Mutating a nanobody against a bacterial LprI-like protein

The target is a bacterial lysozyme inhibitor LprI-like N-terminal domain-containing protein.

Target sequence: MKCYPALLLLLATTAAQAGDDCNEPTTQAAMNICAMQDYARADAALNAAYKKLVSTLDKAQLGRLKTAQRAWIGFRDAQCDYEAGAYEGGSIAPLIHSGCLSTLTEQRTKALTALLDMP

Starting nanobody sequence, numbered sequentially along the chain: QVQLVESGGGLVQPRGSLRLSCAASGFTSDLRIVSWYRQAPGKEREMVSTIVIKYGATNYSDSVKGRFTISRDNAKNTVYLHMNSLKPEDTAVYYCNARVLFGFPWGQGTQVTVSS

All structures and binding effects described here are predicted by computation, and none is measured.

Problem. The starting nanobody is the first working design. How does it respond to R99N+F102Y, both in CDR3?

Solution. The pair is predicted to be deleterious and is dropped. Binder Arg99 rests against target Glu83, whereas the shorter, uncharged Asn99 hydrogen bonds to it. Binder Phe102 has no lasting partner, while Tyr102 meets target Phe75. However, the nanobody shifts, and its Thr50 loses a hydrogen bond to target Tyr87. The new contacts may not repay that loss and the removal of a positive charge beside a glutamate.

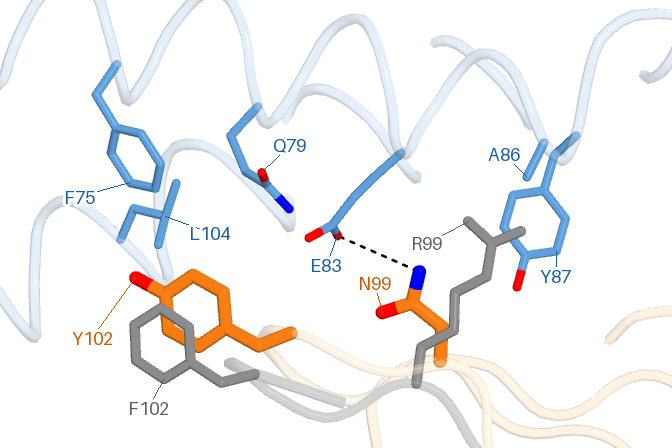
R99N+F102Y, with old side chains in gray, new ones in orange, and target residues including Phe75, Glu83 and Tyr87 in blue. The close-ups each come from a single predicted structure, whose polar contacts are dashed; only those that persist from model to model count as bonds in the text.

Problem. What follows from V52I+Y55T in CDR2?

Solution. This candidate is expected to be a much weaker binder. In the working design, Val52 touches target Ile92 and Leu95, while Tyr55 lies against target Met31, Ala35 and Leu95 and hydrogen bonds to Asp38. The candidate cannot be placed reliably, so its contacts are unknown. Threonine is probably too short to replace the tyrosine, though the larger isoleucine may also contribute.

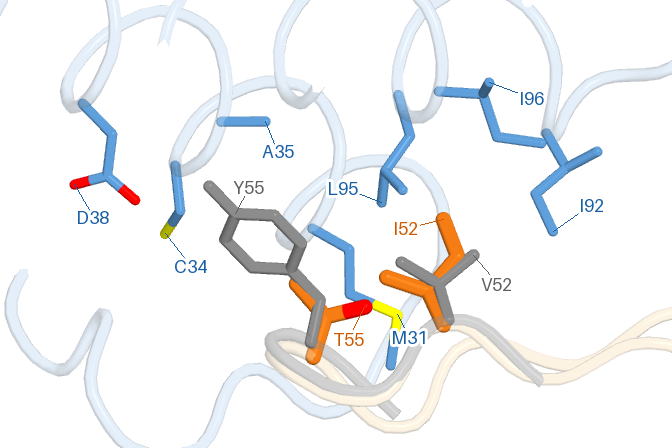
V52I+Y55T laid onto the working design's pose, with target Met31, Asp38, Ile92 and Leu95.

Problem. Also in CDR2, A57I enlarges a methyl group to a branched side chain. What is the effect?

Solution. The mutation is predicted to destabilize the complex greatly. Binder Ala57 sits against target Ile92 and Leu95, and with Ile57 no dependable binding arrangement emerges. Isoleucine suits those hydrophobic neighbors chemically, so the likely obstacle is lack of room.

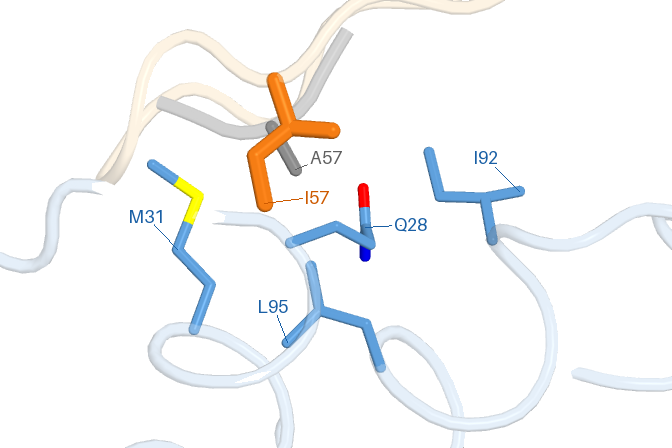
A57I beside target Gln28, Met31, Ile92 and Leu95.

Problem. How does S35G+F104L, spanning CDR1 and CDR3, compare with the working design?

Solution. It underperforms in silico. Binder Ser35 only grazes target Tyr87, as binder Phe104 does target Tyr82, and the candidate's placement is uncertain. Such faint contacts do not explain the result.

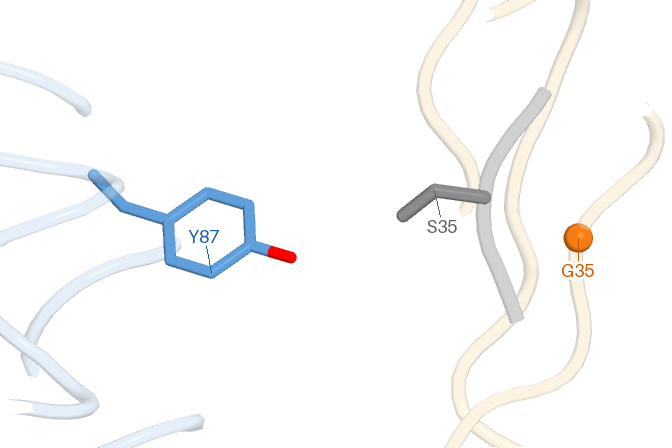
S35G beside target Tyr87.

Problem. I33T+Y55R puts a small polar residue in CDR1 and a charged one in CDR2. How does it fare?

Solution. The combination is predicted to be severely damaging. Binder Ile33 normally meets target Ile96, and binder Tyr55 spans target Met31, Ala35, Leu95 and Asp38. No trustworthy model shows where the replacements go. Arginine could in principle pair with the aspartate, but both mutations plausibly sacrifice hydrophobic fit, and their shares cannot be separated.

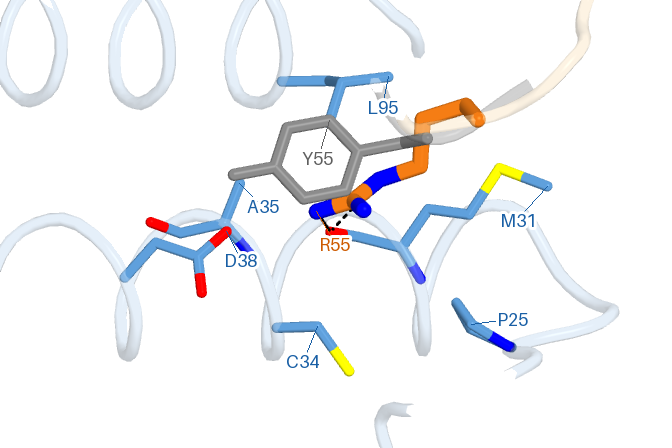
Y55R among target Pro25, Met31, Cys34, Ala35, Asp38 and Leu95.

Problem. What happens with G56L+F104N, in CDR2 and CDR3 respectively?

Solution. The pair is predicted to be beneficial and enters the working design. Binder Gly56 and Phe104 merely brush target Met31 and Tyr82, respectively, and neither replacement keeps a steady contact. Binder Tyr55, however, now also reaches target Pro25. Replacing the flexible glycine next to it may settle the loop, but neither mutation can be credited individually.

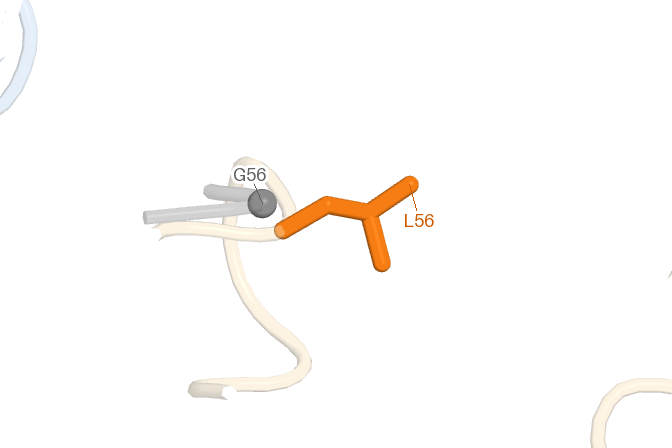
G56L, with no target residue near enough to be drawn.

Problem. Y55F+F102I removes a hydroxyl from CDR2 and an aromatic ring from CDR3. What is the outcome?

Solution. A far weaker binder is expected. In the working design, Tyr55 nestles among target Pro25, Met31, Cys34 and Leu95 and hydrogen bonds to Asp38, while binder Phe102 now leans on target Phe75. The candidate has no well-defined position on the target. Phenylalanine cannot make the bond to Asp38, which is a plausible cause, although losing the ring at 102 may matter too.

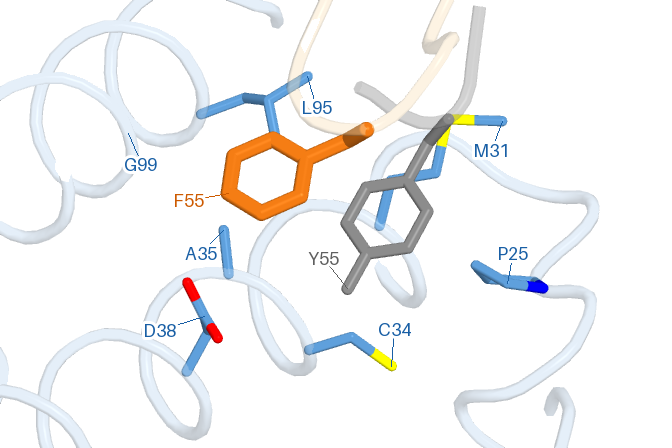
Y55F with target Pro25, Met31, Cys34, Asp38 and Leu95.

Problem. L101I moves the branch point of a CDR3 side chain. What does that do?

Solution. The mutation is predicted to be neutral and is not kept. Binder Leu101 and Ile101 both lie against target Gln107, so this contact appears to accept either shape of a similarly sized aliphatic group.

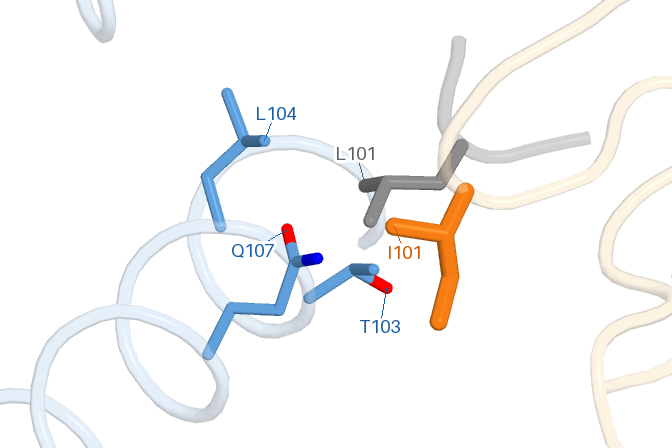
L101I near target Thr103, Leu104 and Gln107.

Problem. What if that mutation is joined by one in CDR2, as A57M+L101I?

Solution. The candidate underperforms by a wide margin in silico. Binder Ala57 and Leu101 contact target Ile92 and Gln107, respectively, but their replacements cannot be located with confidence. Since L101I alone is tolerated in the predictions, Met57 is the likelier cause. Together with A57I, this suggests that position 57 has little space for a larger side chain, whether branched or flexible.

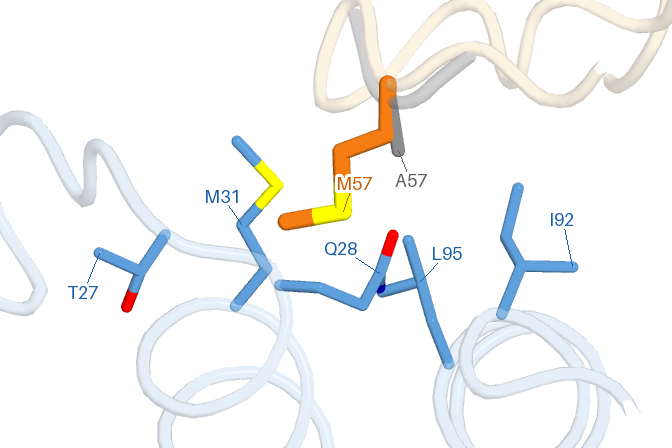
A57M laid onto the working design's pose, near target Gln28, Met31, Ile92 and Leu95.

Problem. How does the CDR2 mutation Y55T behave by itself?

Solution. It is predicted to be strongly deleterious. The binder gives up the ring that fits against target Pro25, Met31, Cys34 and Leu95 and carries a hydroxyl out to Asp38, and no convincing complex is modelled. Threonine has a hydroxyl too, but presumably holds it too close to the backbone and covers too little surface. This mutation could suffice to explain the result for V52I+Y55T.

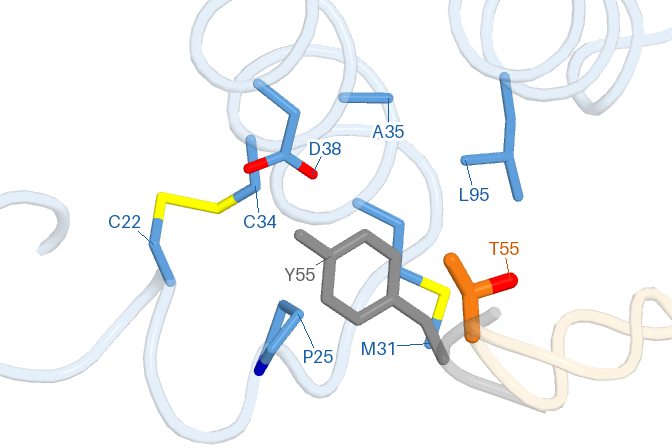
Y55T laid onto the working design's pose, with target Pro25, Met31, Cys34, Asp38 and Leu95.

Problem. How does the CDR3 mutation F102Y behave by itself?

Solution. It is predicted to stabilize the complex and joins the working design. Binder Phe102 touches target Phe75, whereas Tyr102 lies along target Gln107 and hydrogen bonds to it. Glutamine is a natural partner for a ring with a polar tip, which may account for the gain. In hindsight, R99N becomes the main suspect in R99N+F102Y, although the background there differs.

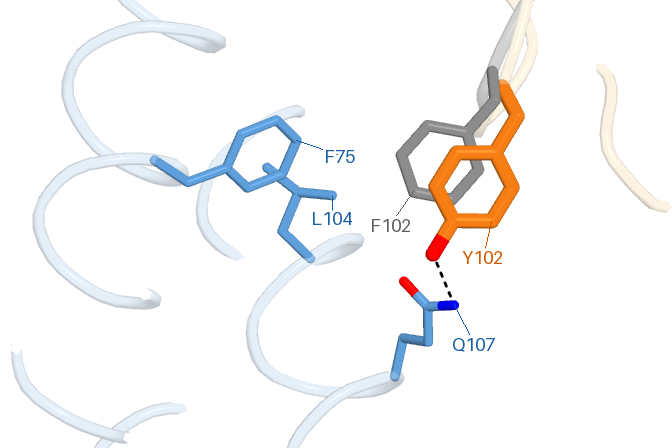
F102Y beside target Phe75, Leu104 and Gln107.

Problem. L31I+N104F alters CDR1 and restores the original phenylalanine at position 104 of CDR3. How does it compare?

Solution. The pair is predicted to be tolerated, with no clear gain, so the working design stays as it is. Neither binder position holds a persistent contact with the target before or after, which is consistent with the lack of effect.

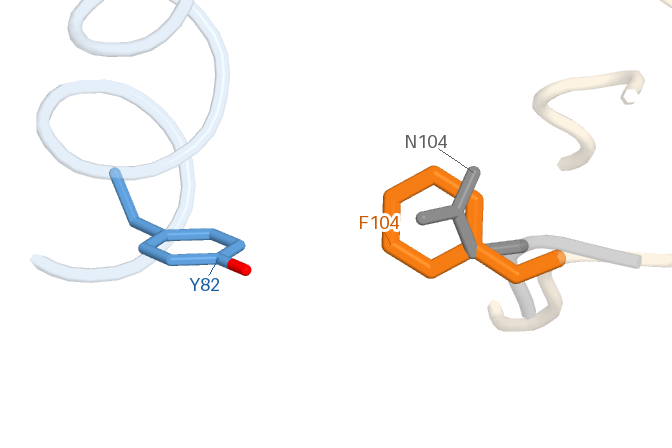
N104F with target Tyr82.

Problem. What is the effect of K54H+L101I, in CDR2 and CDR3?

Solution. The prediction is that it greatly destabilizes the complex. Binder Lys54 forms a salt bridge with target Asp38, while the mostly uncharged His54 offers only a hydrogen bond. Binder residue 101 keeps target Gln107 but trades Leu104 for Thr103. Elsewhere, binder Ser35 loses a hydrogen bond to target Tyr87, and binder Val52 parts from target Ile92. Because L101I is neutral in an earlier background, the lost charge pair is the most plausible explanation.

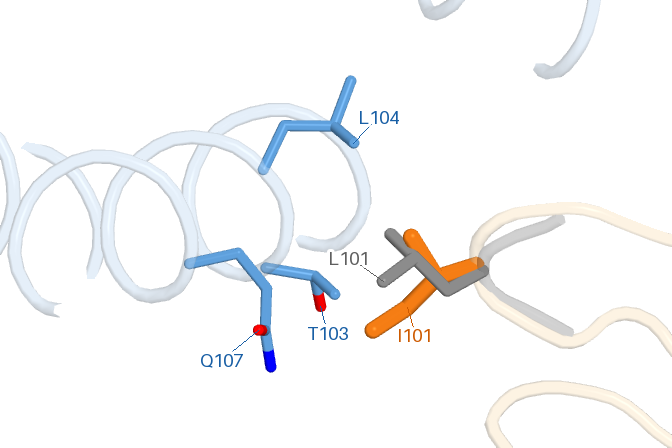
L101I with target Thr103, Leu104 and Gln107.

Problem. V100A+N104F shrinks one CDR3 residue and enlarges another. What results?

Solution. This candidate is expected to be a much stronger binder and becomes the working design. Binder Val100 and Asn104 have no stable partners, whereas Ala100 just reaches target Thr103 and Phe104 settles against target Glu83.

The surrounding interface also rearranges. Binder Arg32 leaves target Glu83 and Thr103 for a salt bridge with Glu106, and binder Arg99 gains contact with Thr103. Target Tyr87 loses its hydrogen bond to binder Ser35 but gains contact with binder Asn59. N104F brings no gain alongside L31I, so the smaller Ala100 may let the loop sit where the ring becomes useful. That remains an inference, as V100A is not tested alone.

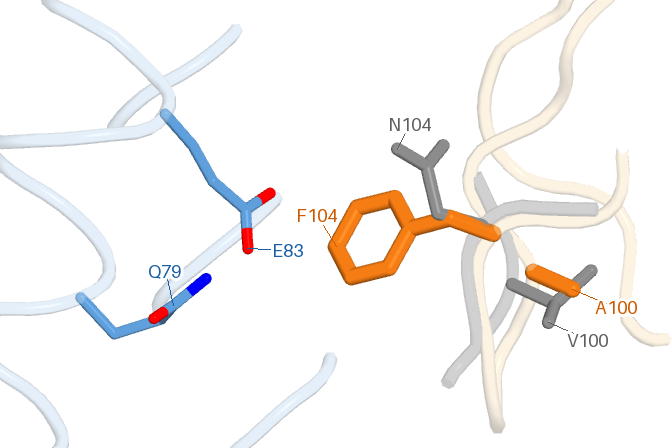
V100A+N104F with target Gln79 and Glu83, the previous binder laid onto the new pose.

Problem. In this setting, what does the CDR3 reversion Y102F do?

Solution. It is predicted to be damaging, so the binder keeps Tyr102. Both rings rest against target Gln107, and the tyrosine's earlier hydrogen bond is no longer evident, so the contacts do not explain the difference. Still, single mutations in both directions favor having the hydroxyl, perhaps because it suits these polar surroundings.

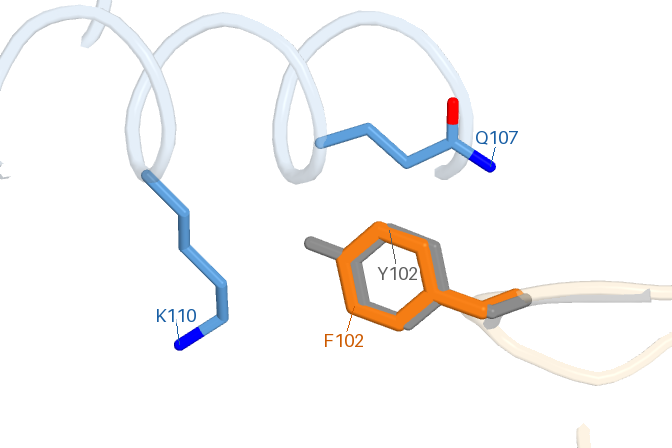
Y102F near target Gln107 and Lys110.

Problem. L101F+F104Y adds a ring and a hydroxyl to CDR3. How does the candidate perform?

Solution. In silico it underperforms the working design. Binder Leu101 touches target Glu106 and Lys110 and makes a backbone hydrogen bond to Gln107; Phe101 retains all of these and adds Thr103. Binder Tyr104 stays against target Glu83, as Phe104 does, and also hydrogen bonds to it and to Gln79. Meanwhile, binder Arg99 shifts its packing from target Thr103 to Glu83. The added contacts do not account for the decline, though crowding or the cost of stripping water from polar groups could outweigh them.

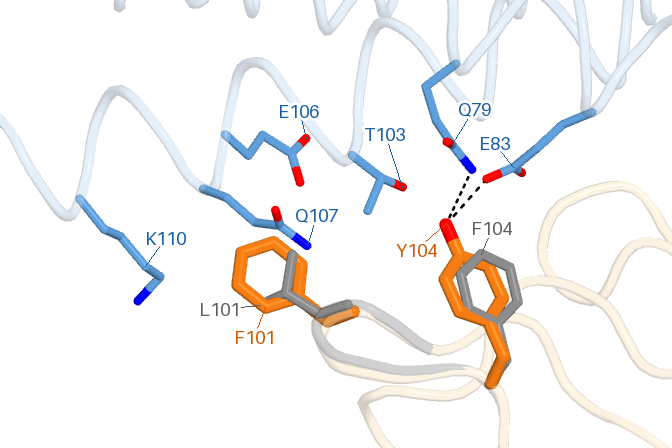
L101F+F104Y with target Gln79, Glu83, Thr103, Glu106, Gln107 and Lys110.

The best design overall is the starting nanobody with G56L+V100A+F102Y, position 104 having returned to phenylalanine. It is expected to be a much stronger binder than the start, and its interface is modelled with confidence.

Final sequence: QVQLVESGGGLVQPRGSLRLSCAASGFTSDLRIVSWYRQAPGKEREMVSTIVIKYLATNYSDSVKGRFTISRDNAKNTVYLHMNSLKPEDTAVYYCNARALYGFPWGQGTQVTVSS

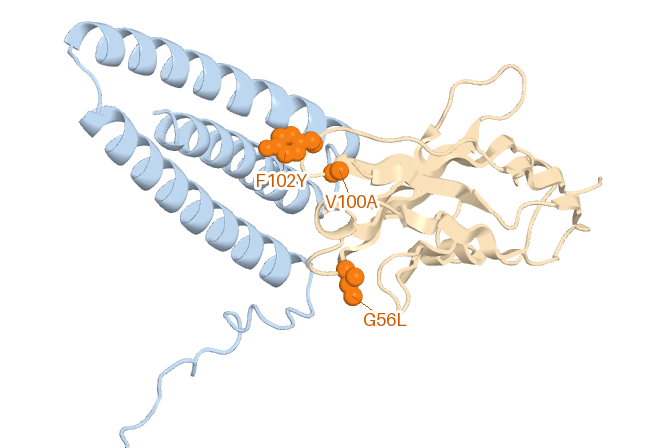
The whole final complex, with the target in pale blue, the binder in pale orange, and side chains that differ from the start as orange spheres.

On this largely helical site, the predictions favor a closely conserved CDR2. Binder Tyr55 supplies a ring for the hydrophobic patch of target Pro25, Met31, Cys34, Ala35 and Leu95, plus a hydroxyl for Asp38, which also pairs with the positive charge of binder Lys54. Binder position 57 is best kept small against target Ile92. Binder Ile33 and Val52 add aliphatic contacts with target Ile96 and Leu95, while binder Met47, Thr50 and Asn59 surround target Tyr87, though none of these supporting positions is tested alone.

On the more polar side of the site, the favored design pairs binder Arg32 and Arg99 with target Glu106 and Glu83, respectively. Its CDR3 combines a small Ala100 with an aromatic Phe104, an aliphatic residue at 101, and tyrosine at 102 beside target Gln107. The predictions argue against replacing binder Tyr55 or enlarging Ala57 and, on the less direct evidence of paired mutations, against removing the charge at 54 or 99. They also disfavor enlarging 101 and 104 together, even though doing so adds contacts.